An exposed edge of a β-sheet poses two chemical problems for a binder: its backbone offers hydrogen bonds that require a partner in close register, and the nonpolar side chains around it must be covered without stranding nearby charges away from water. The site considered here, on a bacterial DUF3291 domain-containing protein, is of this kind, and the binder is a 74-residue miniprotein. All structures and binding effects described are computed, and none has been measured.

The target sequence is: MFVELAWWDLNANDPDIDFLAARLNSQVLRQWEGVHNMTAKLWLVSRNTPRWGALMIWHGEKPDISAMPPNISAEIIGRPPDHRTAFDVLNEACLDGWSVAPLRENTIDN

The starting binder sequence is: SGYLDLEVPLKTEDQDLELVLMFSNPKAAPLVIKIVLPALQIIFPDLTDEDMDEYEEQLKEAFEEAIEEAEEES

In the starting model, the binder's second strand pairs with the target's backbone at Lys41, Trp43 and Val45. The binder's first helix lies across a neighbouring nonpolar surface that includes target Val3, Leu5, Trp7 and Ile57. Each variant makes one replacement in the binder and is compared with the best design so far.

The Y3W variant is predicted to bind much more tightly than the starting design. Tyr3, in the binder's N-terminal loop, rests against target Glu33 and hydrogen-bonds to the backbone of Gly34. Tryptophan gives up that bond but spreads over Glu33, Gly34 and Met38, while binder Met22 gains contact with target Leu29 and Trp43. The broad indole ring probably suits a loop where glycine leaves the backbone open to packing. Trp3 is carried forward.

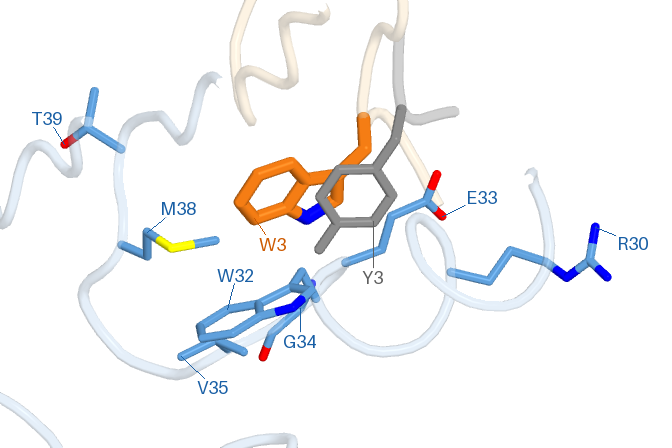
Y3W beside target Glu33, Gly34 and Met38, with the old side chain in gray, the new one in orange and target residues in blue. Here and below, any dashes link polar atoms that lie close in one sampled model; the text goes by what most predictions agree on, which may be fewer bonds.

With W3M, computed binding goes down sharply. Methionine keeps the contact with target Glu33 but no longer covers Gly34 or Met38, and binder Gln15 loses its hydrogen bond to target Ser46. A slender, flexible chain is apparently a poor substitute for a flat ring here, and tryptophan stays.

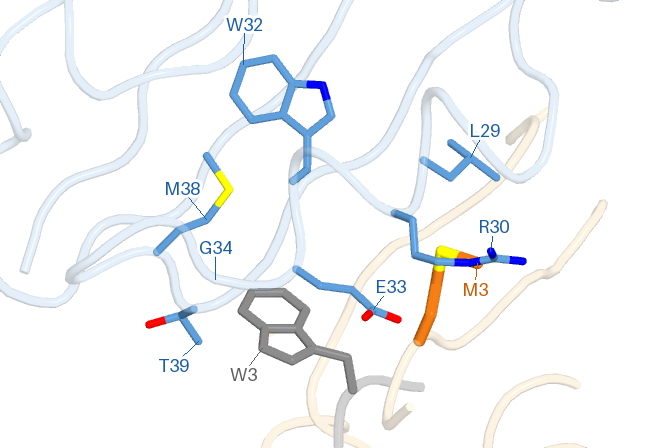
W3M near target Glu33, Gly34 and Met38.

K34F, in the binder's first helix, is predicted to be severely damaging. Lysine and phenylalanine both lie against target Leu95, so the local contacts do not explain the result, although the distant bond between binder Gln15 and target Ser46 is again lost. Lysine may suit a partly exposed position because its methylene groups can touch leucine while its charge stays in water. Lys34 is retained.

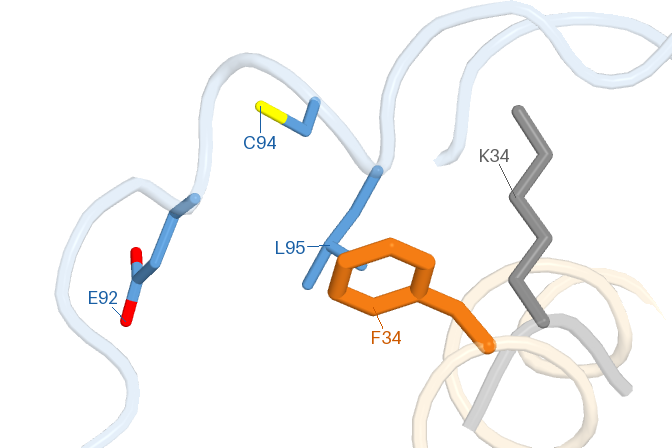
K34F with target Glu92, Cys94 and Leu95.

The I43M replacement, at the end of the same helix, is predicted to be advantageous. Both residues contact target Leu5, Trp7 and Leu44 and make a backbone hydrogen bond to Arg51. Since the partners are unchanged, the gain may reflect how an unbranched, flexible side chain settles among them. Binder Lys34 also gains a hydrogen bond to the backbone of target Leu95. The design with Trp3 and Met43 becomes the best so far.

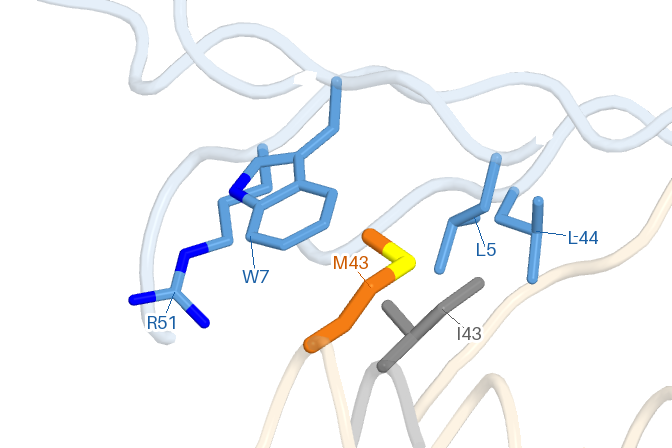
I43M among target Leu5, Trp7, Leu44 and Arg51.

Computed binding goes down with E7R, in the binder's first strand. Glu7 has no persistent contact with the target, whereas arginine reaches the backbone of target Leu24 with a hydrogen bond. Meanwhile, binder Trp3 loses contact with target Gly34, and binder Glu18 no longer packs against target Arg47. The new bond may be too exposed to compensate, and glutamate is kept.

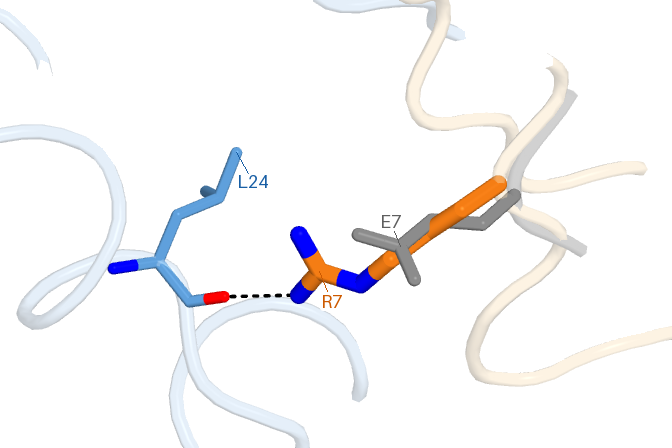
E7R beside target Leu24.

W3M, now tested alongside Met43, is predicted to bind far more weakly than the best design so far. Methionine touches target Arg30 and Glu33 but again leaves Gly34 and Met38, and binder Met22 loses contact with target Leu29. Agreement across the two backgrounds supports the inference that covering this target loop matters. Trp3 remains.

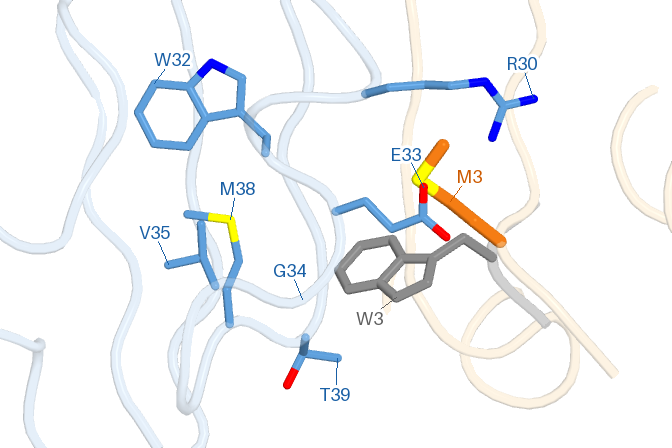
W3M in the Met43 background, with target Arg30, Glu33, Gly34 and Met38.

The charge reversal E18K is predicted to be tolerated, with essentially no change in binding. Glu18, in the binder's second strand, packs against target Arg47 and forms a salt bridge with it. Lysine loses both interactions but preserves the backbone hydrogen bond to target Val45. Surface salt bridges often contribute little because water competes for both charges, which may be the case here. With nothing gained, Glu18 stays.

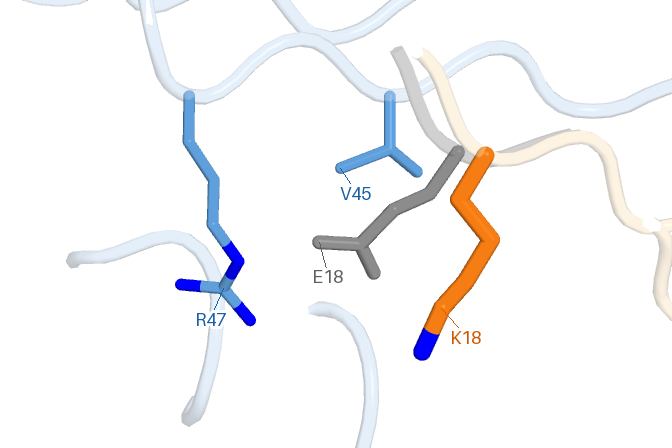
E18K near target Val45 and Arg47.

With P38K, computed binding goes up. Pro38, within the binder's first helix, makes no lasting target contact in the best design so far, whereas lysine lies against target Phe87. Binder Val32 and Ile35 gain contacts with target Ile57 and Leu55, respectively, and binder Trp3 extends to target Thr39. Lysine offers a long aliphatic stem and restores the backbone NH that proline lacks, so both direct packing and a more regular helix could contribute. Lys38 joins Trp3 and Met43 in the best design so far.

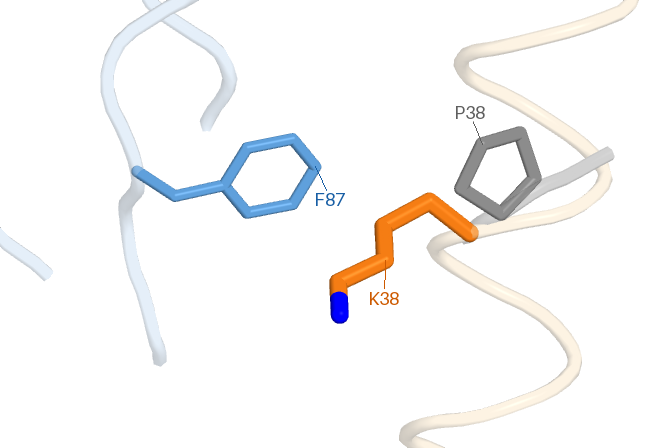
P38K beside target Phe87.

The W3L variant is predicted to bind more weakly. Where tryptophan now spans target Glu33, Gly34, Met38 and Thr39, leucine reaches only Glu33. Taken with the tyrosine and methionine results, this suggests that the position rewards breadth of coverage more than nonpolar character alone. Tryptophan is retained.

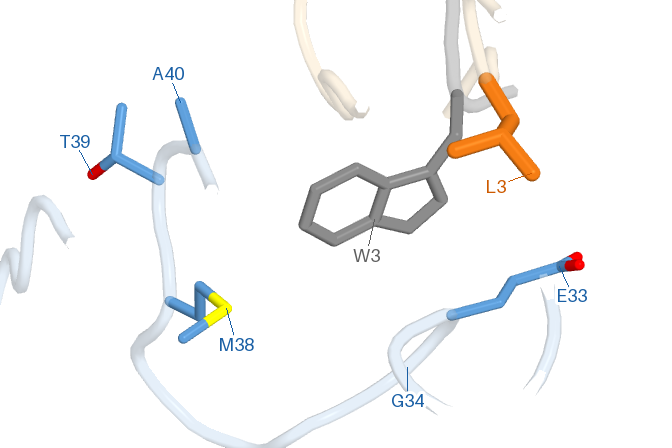
W3L with target Glu33, Gly34, Met38 and Thr39.

S24M, in the loop after the binder's second strand, is predicted to be damaging. Ser24 makes a backbone-to-backbone hydrogen bond with target Thr39, extending the strand pairing, while methionine only grazes that residue. The larger side chain seems to disturb the close approach of the chains without finding useful packing of its own, so serine is kept.

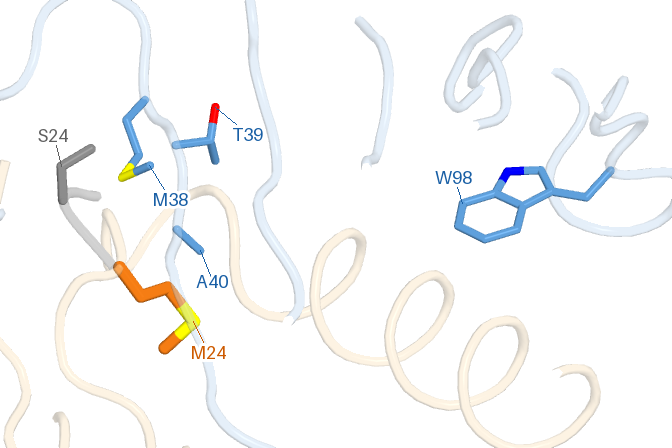
S24M near target Met38, Thr39 and Ala40.

Computed binding goes down steeply with M22R, in the binder's second strand. Met22 nestles among target Leu29, Trp32, Glu33, Lys41 and Trp43. Arginine keeps the backbone pairing with Lys41 and adds both a salt bridge to Glu33 and a hydrogen bond to the backbone of Leu29, but it loses packing against the tryptophans and Lys41. The new polar interactions presumably cannot repay the lost packing and the cost of partly burying a charge. Met22 stays.

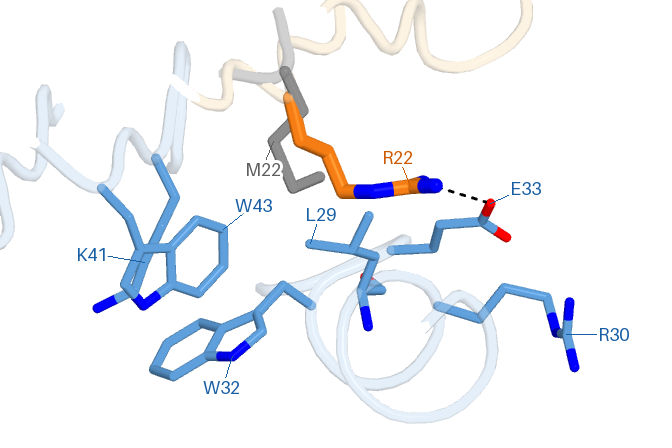
M22R among target Leu29, Trp32, Glu33, Lys41 and Trp43.

The V20P variant, altered in the middle of that strand, is predicted to bind much more weakly. Val20 contacts target Leu24, Leu29 and Trp43 and hydrogen-bonds to the backbone of Trp43. Proline retains only the packing against Trp43. It has no amide hydrogen to donate and fits poorly in a regular strand, so it probably compromises sheet pairing as well as nonpolar contact. Valine is retained.

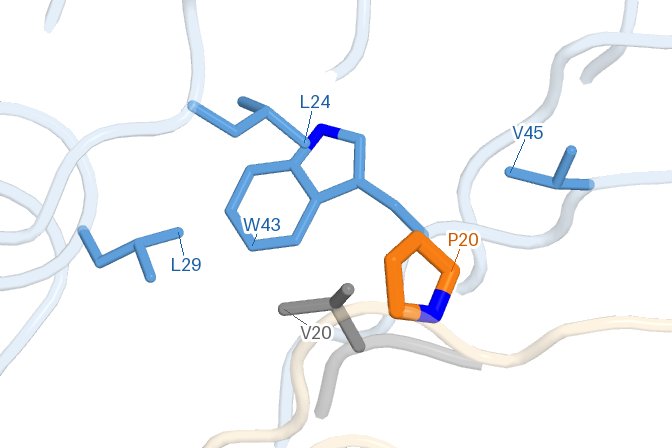
V20P with target Leu24, Leu29 and Trp43.

L31Y, early in the binder's first helix, is predicted to be damaging. Leucine touches target Met1, Glu92 and Leu95, whereas tyrosine keeps only Leu95. Its long, rigid ring may be unable to fit where the compact aliphatic side chain sits, and Leu31 remains in place.

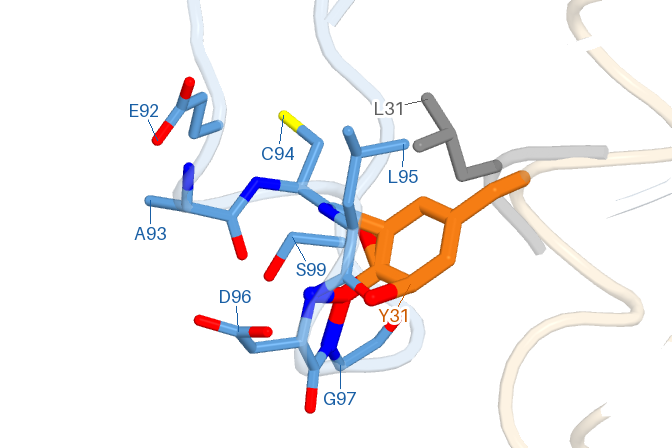
L31Y near target Glu92, Cys94 and Leu95.

For A39P, computed binding goes down by a large margin. Ala39, in the binder's first helix, faces target Leu5. Proline contacts Leu55 and Phe87 instead, and binder Ile35 loses its contact with target Leu55. A proline here removes a helical hydrogen bond and probably distorts the face presented to the target, consistent with the predicted benefit of removing its neighbour Pro38. Alanine is kept.

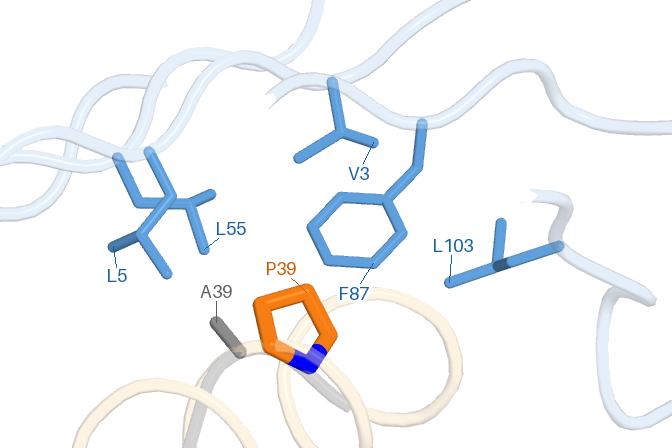
A39P with target Leu5, Leu55 and Phe87.

The E18R variant is predicted to bind more weakly. Like lysine at this strand position, arginine preserves the backbone bond to target Val45 and forfeits the salt bridge to Arg47. Because lysine is tolerated, losing that bridge is unlikely to be the whole explanation. The bulkier guanidinium group or the background, which now includes Lys38, could matter, but the contacts do not settle the question. Glu18 stays.

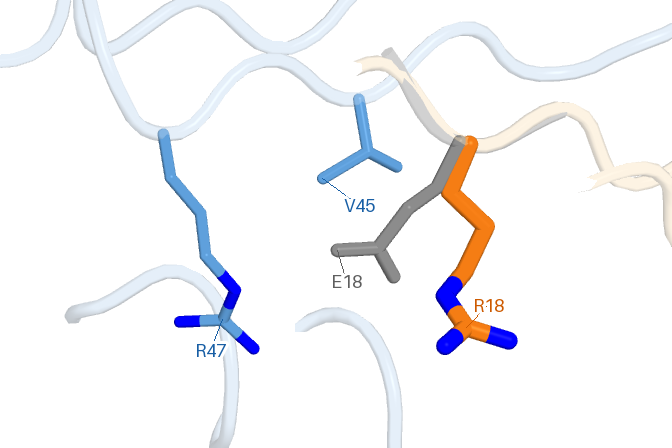
E18R beside target Val45 and Arg47.

F44K, in the loop following the binder's first helix, is predicted to be damaging. Phenylalanine lies against target Ser46 and Arg51. Lysine still touches Ser46 and hydrogen-bonds to it, but brings a positive charge close to Arg51, and binder Gln15 loses its own bond to Ser46. Exchanging an aromatic partner of arginine for a repelling charge is a plausible cause, and Phe44 is retained.

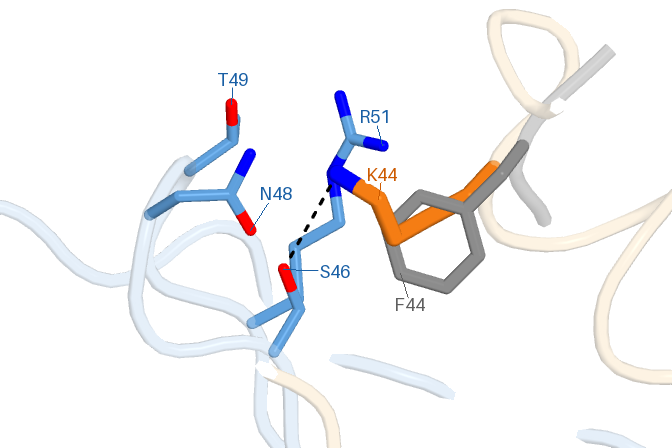
F44K near target Ser46 and Arg51.

The L31I replacement is predicted to be tolerated, leaving binding about the same. Isoleucine loses contact with target Met1 but holds on to Glu92 and Leu95. Compared with tyrosine, this suggests that Met1 is dispensable and that a medium-sized aliphatic residue suits this helical position. The design keeps leucine.

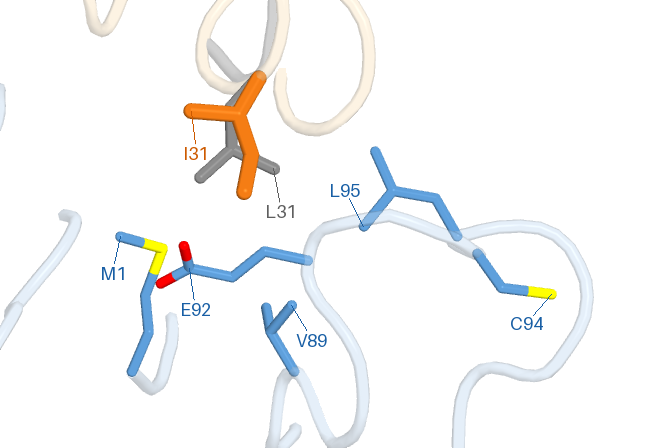
L31I with target Met1, Glu92 and Leu95.

With P30A, computed binding is essentially unchanged. Neither residue has a stable contact with the target from this position at the start of the binder's first helix. Proline is readily accommodated in a first helical turn, where its missing amide hydrogen costs little, which may explain why removing it brings no benefit. Pro30 remains.

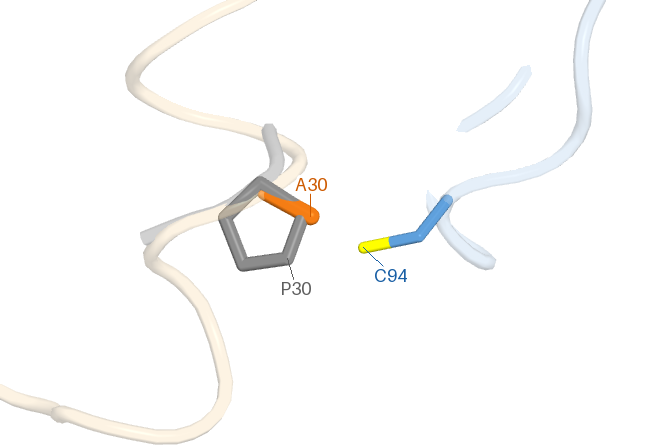
P30A near target Cys94.

The best design overall is Y3W+I43M+P38K, which is predicted to bind much more tightly than the starting design and has a confidently modelled interface.

Its sequence is: SGWLDLEVPLKTEDQDLELVLMFSNPKAAPLVIKIVLKALQIMFPDLTDEDMDEYEEQLKEAFEEAIEEAEEES

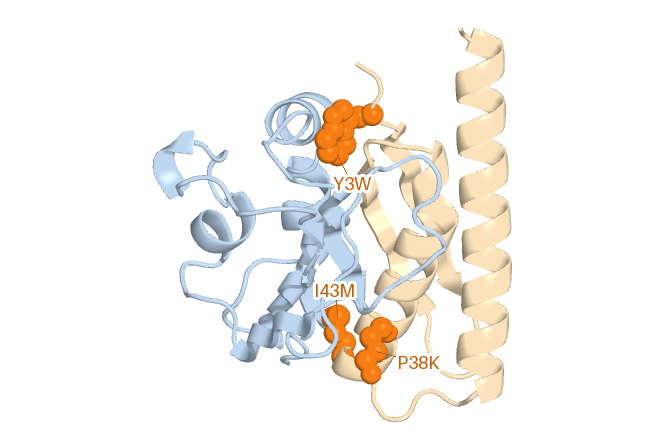
The final complex, with the target in pale blue, the binder in pale orange and the side chains that differ from the start as orange spheres.

For this target, the predictions favor a binder that combines unbroken strand pairing with well-fitted nonpolar packing. The strand needs a residue such as valine at binder position 20, able to pair with target Trp43, and an uncharged side chain such as methionine at position 22, against target Trp32 and Trp43. A small serine at position 24 continues the pairing to target Thr39. At binder position 3, tryptophan is favored for covering the target loop around Gly34 and Met38.

Along the binder's helix, the predictions favor leucine or isoleucine at position 31, lysine at 34 and 38, alanine at 39 and methionine at 43, followed by phenylalanine at 44 against target Arg51. They argue against proline in the paired strand or the middle of the helix, the aromatic rings tried at binder positions 31 and 34, and positive charges at 7, 22 and 44. At position 18, lysine is tolerated but arginine is disfavored. An added hydrogen bond or salt bridge is not predicted to help in the variants where it comes at the expense of existing packing.